Minibinder mutants against limonene-1,2-epoxide hydrolase

The target was limonene-1,2-epoxide hydrolase.

Target sequence: MARQFGLLHRLYTECEVEITNIATNGEVVLTERFDVIRRGNWSARFWVCGTFVVRGGRVVLWRDYYDQAAFLGSCLAGVGRVAVAGVRGKR

Starting binder: HHFSDSFVFLMPLILALAADDDVSDDEINEAKSIVDELVKSGEISDSEKKLLDKAFKLIEILKNQ

All structures and outcomes here are computed predictions, and none has been checked by experiment.

The starting binder served as the first template. With Phe3Leu and Ile34Thr in place, it was predicted to bind worse. Its Phe3, in a loop, had rested on target Gln68 and Leu72, and its Ile34, in helix 2, on target Gln4 and Leu7. Both mutations removed nonpolar surface, a possible cause, but the mutant could not be placed reliably on the target.

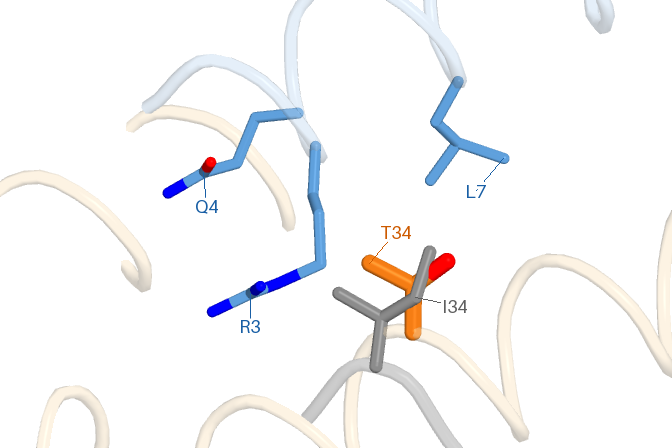
Ile34Thr near target Arg3, Gln4 and Leu7, with the old side chain gray, the new one orange and target residues blue. These views use one predicted model apiece and draw its polar contacts as dashes; a bond that most other predictions lack is treated as absent in the text.

The complex bearing Ser33Trp and Glu37Gln was predicted to be about as tight as the template's, and neither mutation was kept. In binder helix 2, Ser33 had hydrogen-bonded to target Arg3, and Glu37 had formed a salt bridge with it. Neither replacement held a steady contact, suggesting that these links contributed little.

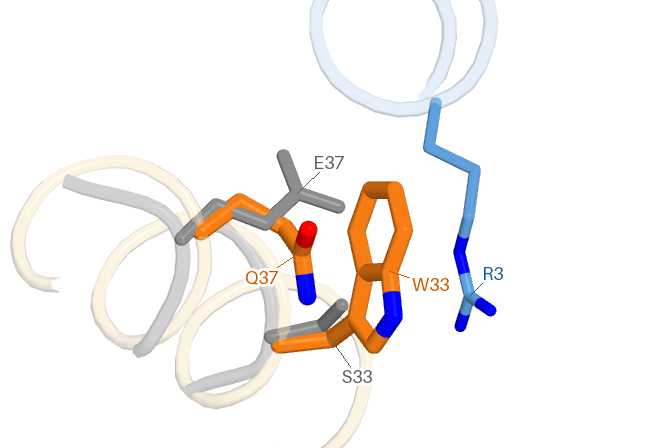
Ser33Trp and Glu37Gln near target Arg3.

Against the template, Phe7Trp, Val8Ile and Ala31Leu lost on predicted binding. In binder helix 1, Phe7 had lain against target Leu72, and Val8 against target Tyr66, Gln68 and Phe71. Ala31, in helix 2, had only grazed target Leu7. All three side chains grew, so crowding was possible, though no dependable pose emerged to show it.

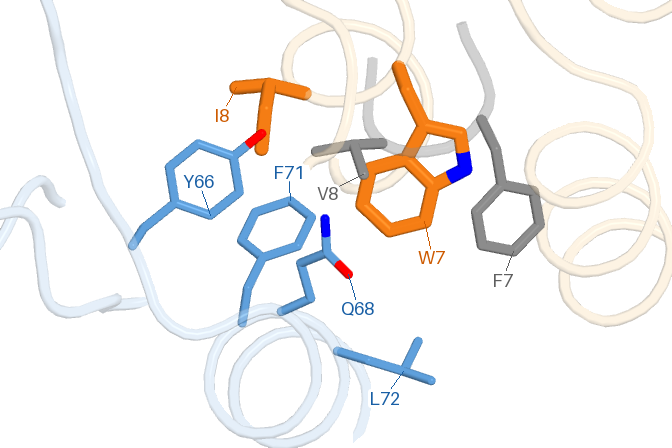
Val8Ile and Phe7Trp near target Tyr66, Gln68, Phe71 and Leu72.

With Phe9His, Met11Leu and Glu30Ala, the binder was predicted to bind far worse. The original residues had contacted target Leu8, Leu72 and Leu7, respectively. A polar histidine may have suited a leucine neighbor less well than phenylalanine did, but the mutant's placement was uncertain and the three effects could not be separated.

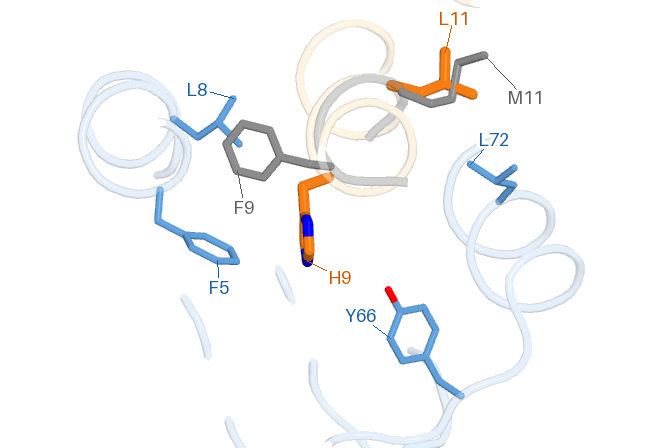
Phe9His and Met11Leu near target Phe5, Leu8, Tyr66 and Leu72.

The complex carrying Met11Val, Leu13Phe and Glu30Asp was modelled as looser than the template's. Binder Met11 had reached target Leu72, Leu13 had covered target Leu8 and Leu11, and Glu30 had leaned on target Leu7. The shorter valine and aspartate may have fallen short, or the new ring may have fitted poorly. No reliable pose settled the question.

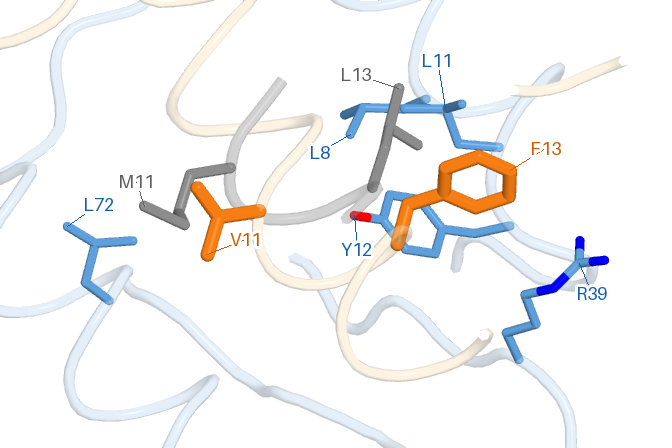
Leu13Phe and Met11Val near target Leu8, Leu11 and Leu72.

Met11Ile, Leu17Asp and Glu30Leu lost heavily to the template on predicted binding. Leu17, in binder helix 1, had sat against target Leu11, where burying a charged aspartate would probably be costly. The residues facing target Leu72 and Leu7 changed too, and the new contacts could not be assigned.

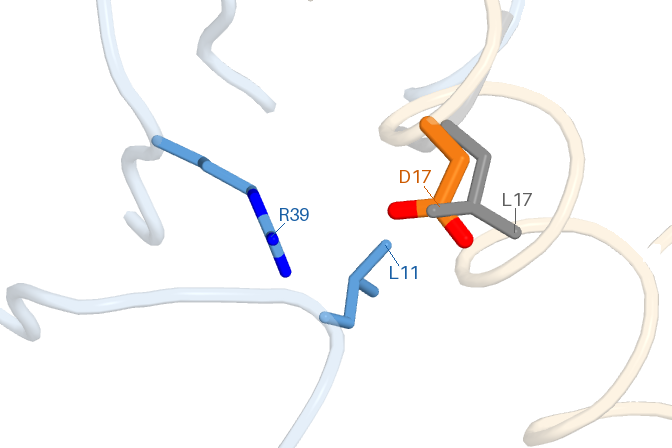
Leu17Asp near target Leu11 and Arg39.

Given Phe9Leu, Ala16Phe and Glu30Trp, the binder was expected to bind far worse. Its small Ala16, in helix 1, had fitted against target Arg39 and Trp42, perhaps leaving no room for a ring. The mutant had no trustworthy pose, and the changes opposite target Leu8 and Leu7 could also have mattered.

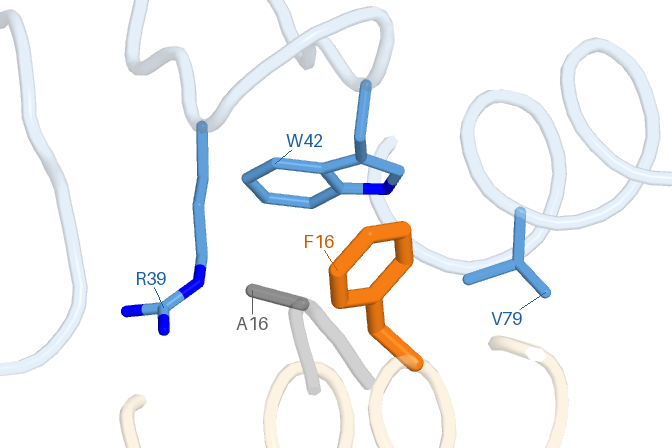
Ala16Phe near target Arg39, Trp42 and Val79.

The complex with Phe7Gln, Ser33Gln and Leu62Met was predicted to be far looser. Binder Phe7 had covered target Leu72, Ser33 had bonded to target Arg3, and Leu62, in helix 3, had just brushed target Val79. Trading a hydrophobic ring for a polar amide was a plausible cause, though the binding geometry was unresolved.

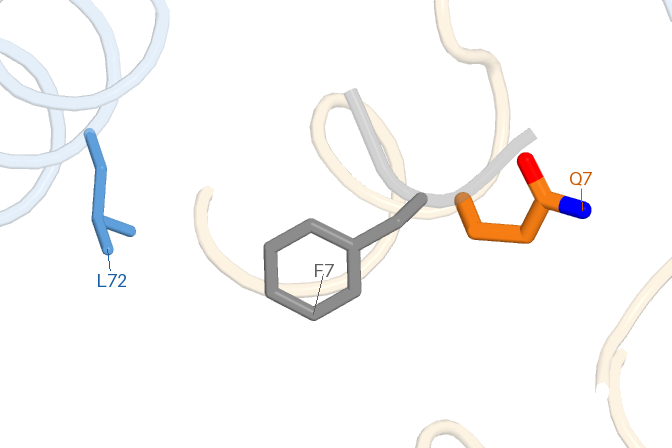
Phe7Gln near target Leu72.

Against the template, Val8Thr, Leu13Ile and Ala19Gly won on predicted binding, and this helix 1 mutant became the new template. Thr8, similar in size to valine but bearing a hydroxyl, stayed on target Phe71 and hydrogen-bonded to target Gln68. Ile13 kept target Leu11 but left Leu8. Gly19 exchanged packing against target Trp42 and Val82 for a hydrogen bond between its backbone and that of target Asn41. The new bonds may have helped, as may added packing elsewhere, such as binder Leu58 on target Val79.

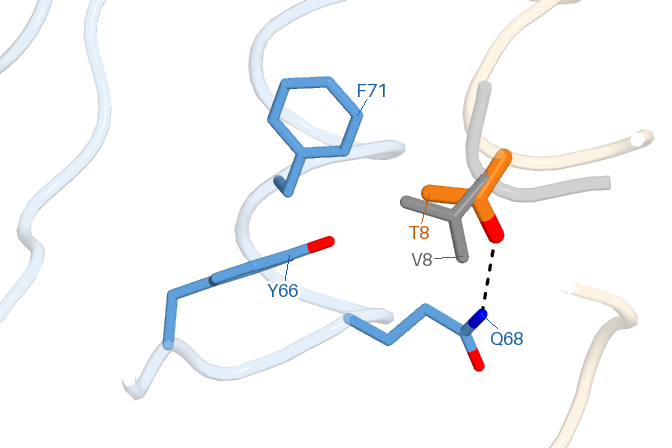
Val8Thr near target Tyr66, Gln68 and Phe71.

With Pro12Tyr and Leu58Trp in place, the binder was predicted to bind about the same, so the template stood. Tyr12, in helix 1, retained proline's contacts with target Phe71 and Cys75, left Trp42, and reached target Ile37 and Thr13, hydrogen-bonding to the latter. In helix 3, position 58 switched from target Val79 to Leu76. Losses elsewhere, including the bond to target Asn41, may have offset the gains.

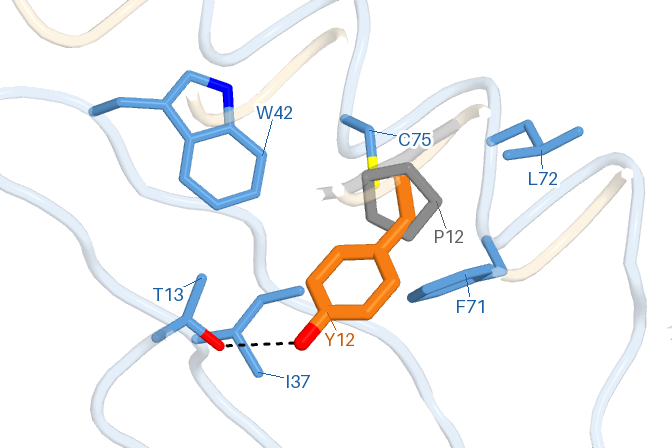
Pro12Tyr near target Thr13, Ile37, Trp42, Phe71 and Cys75.

The complex bearing Pro12Ala, Ile13Tyr and Ala31Leu was predicted to be far tighter, and all three mutations entered the template. Ala12 touched only target Phe71, but replacing proline restored a backbone amide hydrogen and may have regularized helix 1. Tyr13 spread across target Leu7, Arg10 and Leu11, where isoleucine had met Leu11 alone. Leu31 made no lasting contact. Binder Thr8, Leu10 and Ala16 also picked up target Leu72, Leu7 and Leu11, respectively, suggesting a better seated helix, although no single mutation could be credited.

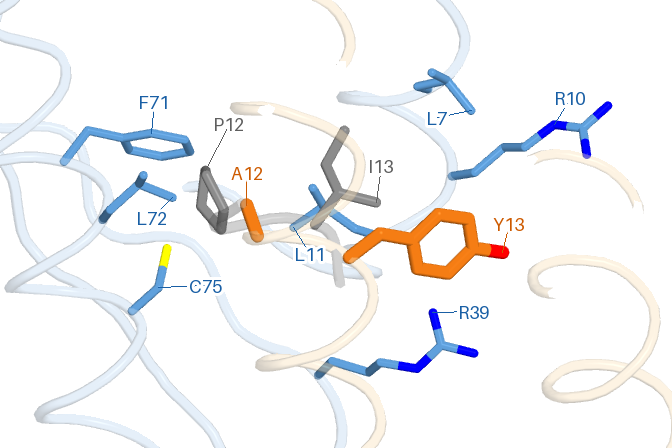
Pro12Ala and Ile13Tyr near target Leu7, Arg10, Leu11 and Phe71.

Phe3His and Asp20Val, both in binder loops, beat the template on predicted binding and were carried forward. His3 preserved the backbone hydrogen bond to target Gln68. Val20 still lay against target Arg39 but gave up aspartate's salt bridge to it. These contacts did not explain the gain.

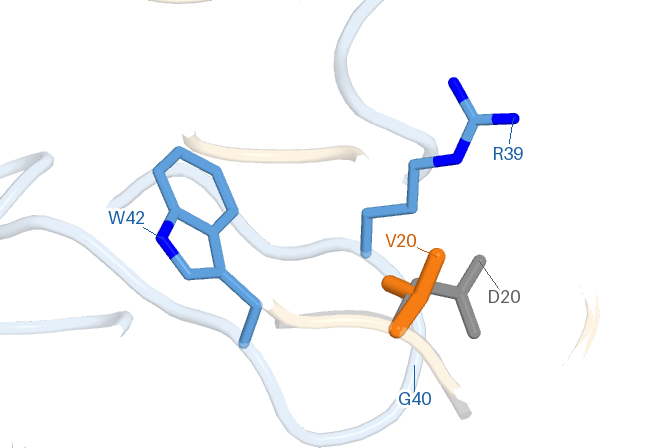
Asp20Val near target Arg39, Gly40 and Trp42.

With Leu10Phe, Ala16Leu and Glu43Asn, the binder was computed to bind far worse. Phe10 stayed on target Leu7, and Leu16 added target Arg39 to alanine's partners, Leu11 and Trp42. However, loop residue 43 lost its hydrogen bond to target Gln4, and binder Tyr13 came off target Arg10. Extra bulk may have disturbed helix 1, or the missing bond may have been costly.

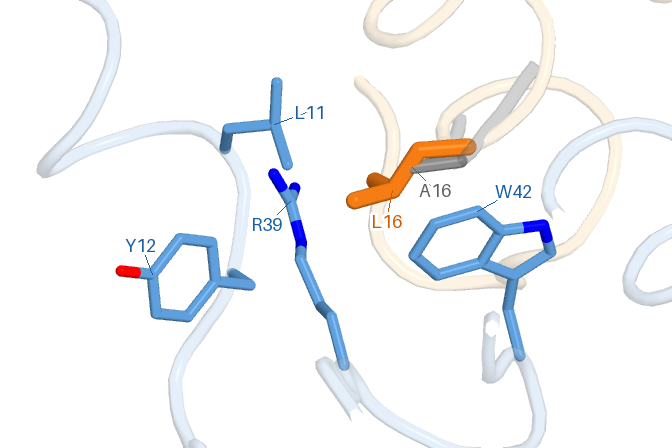
Ala16Leu near target Leu11, Tyr12, Arg39 and Trp42.

The complex carrying His3Phe and Tyr13Leu was modelled as far looser than the template's. The binder shifted: Leu13 met target Gln4 and Leu8 in place of tyrosine's partners, and binder positions 3 and 8 lost their hydrogen bonds to target Gln68. Phe3 had supported its backbone bond in earlier templates, so removing the tyrosine seemed the likelier cause.

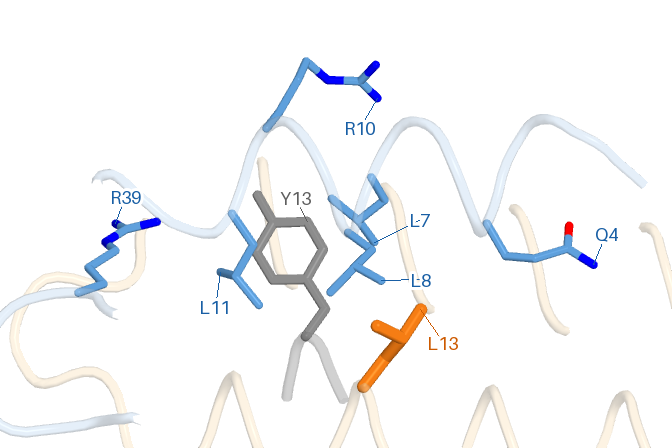
Tyr13Leu near target Gln4, Leu7, Leu8, Arg10 and Leu11.

Against the template, Ala16Ser, Gly19Asn and Glu37His lost by a wide margin on predicted binding. Ser16 hydrogen-bonded to target Arg39 but left target Leu11. Asn19 met target Gly40, binder Val20 came away from target Arg39, and His37 lacked the salt bridge to target Arg3. That bridge had seemed dispensable earlier, pointing tentatively to the larger, more polar residues at 16 and 19.

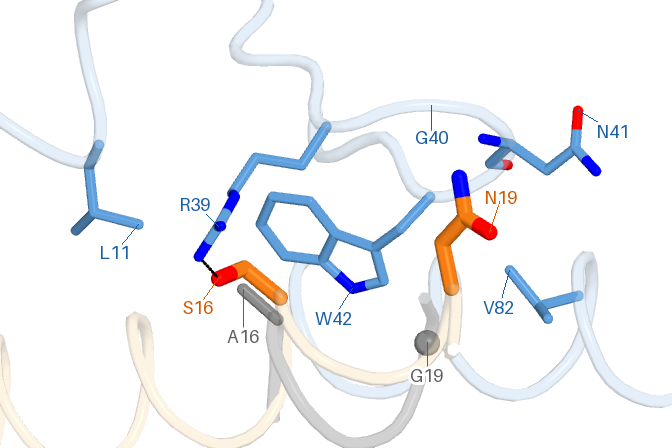
Ala16Ser and Gly19Asn near target Leu11, Arg39, Gly40 and Trp42.

With Thr8Val, Tyr13Ile and Ser24Asp in place, the binder was predicted to bind far worse. Val8 had no hydroxyl to offer target Gln68, and Ile13 met target Leu8, Leu11 and Phe71 while leaving Leu7 and Arg10. The binder moved, and its Leu15 lost target Cys75 and Val79. Loop position 24 had no stable contact before or after, so the two reversions were the more probable cause.

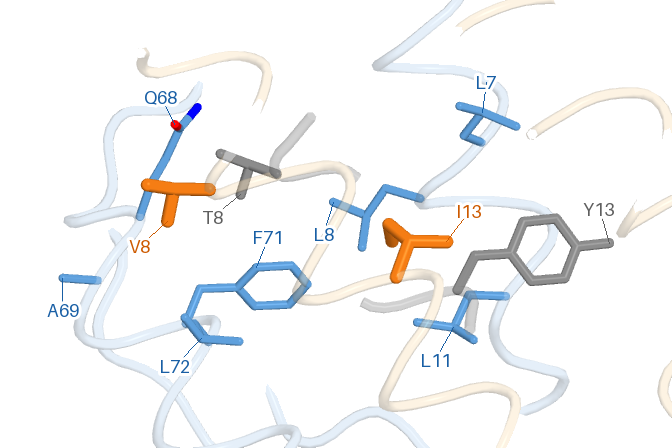
Tyr13Ile and Thr8Val near target Leu7, Leu8, Leu11, Gln68 and Phe71.

The best design overall carried Phe3His, Val8Thr, Pro12Ala, Leu13Tyr, Ala19Gly, Asp20Val and Ala31Leu. It was predicted to bind far better than the starting binder, with a confidently modelled interface.

Final binder: HHHSDSFTFLMAYILALAGVDDVSDDEINELKSIVDELVKSGEISDSEKKLLDKAFKLIEILKNQ

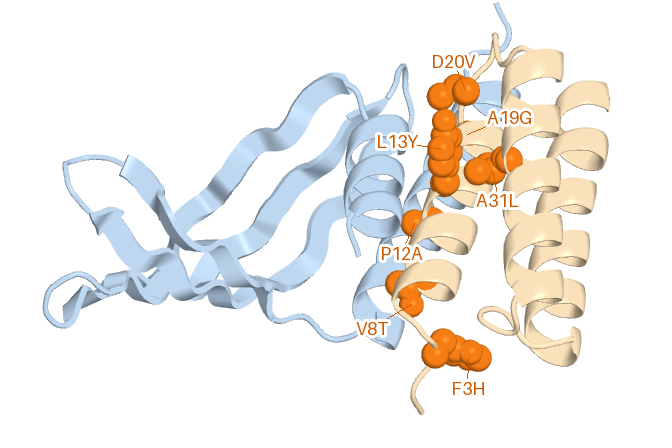
The whole final complex, with the target pale blue, the binder pale orange and side chains that differ from the start as orange spheres.

For this target, the predictions favored a largely hydrophobic helix 1 with a few well-placed polar groups. Binder Phe9, Leu10, Met11 and Leu15 covered a surface rich in leucine, including target Leu7, Leu8, Leu72 and Leu76. The best designs combined a small hydrogen-bonding threonine at 8, facing target Gln68, with a broad aromatic tyrosine at 13, across target Leu7, Arg10 and Leu11. They had alanine at 12 and 16 and glycine at 19, although position 12 also tolerated tyrosine. Around this core, binder His3 bonded through its backbone to target Gln68, Ser6 and Glu43 bonded to target Gln4, and Val20 rested on target Arg39. Binder Glu27, Glu30 and Glu37 paired with target Arg39, Arg10 and Arg3, respectively, though the Arg3 pairing seemed optional.

The predictions argued against bulky or polar residues at binder position 16, aliphatic replacements for Tyr13, and polar or charged residues at 7, 9 and 17. Each of these preferences was inferred from mutants with several changes at once.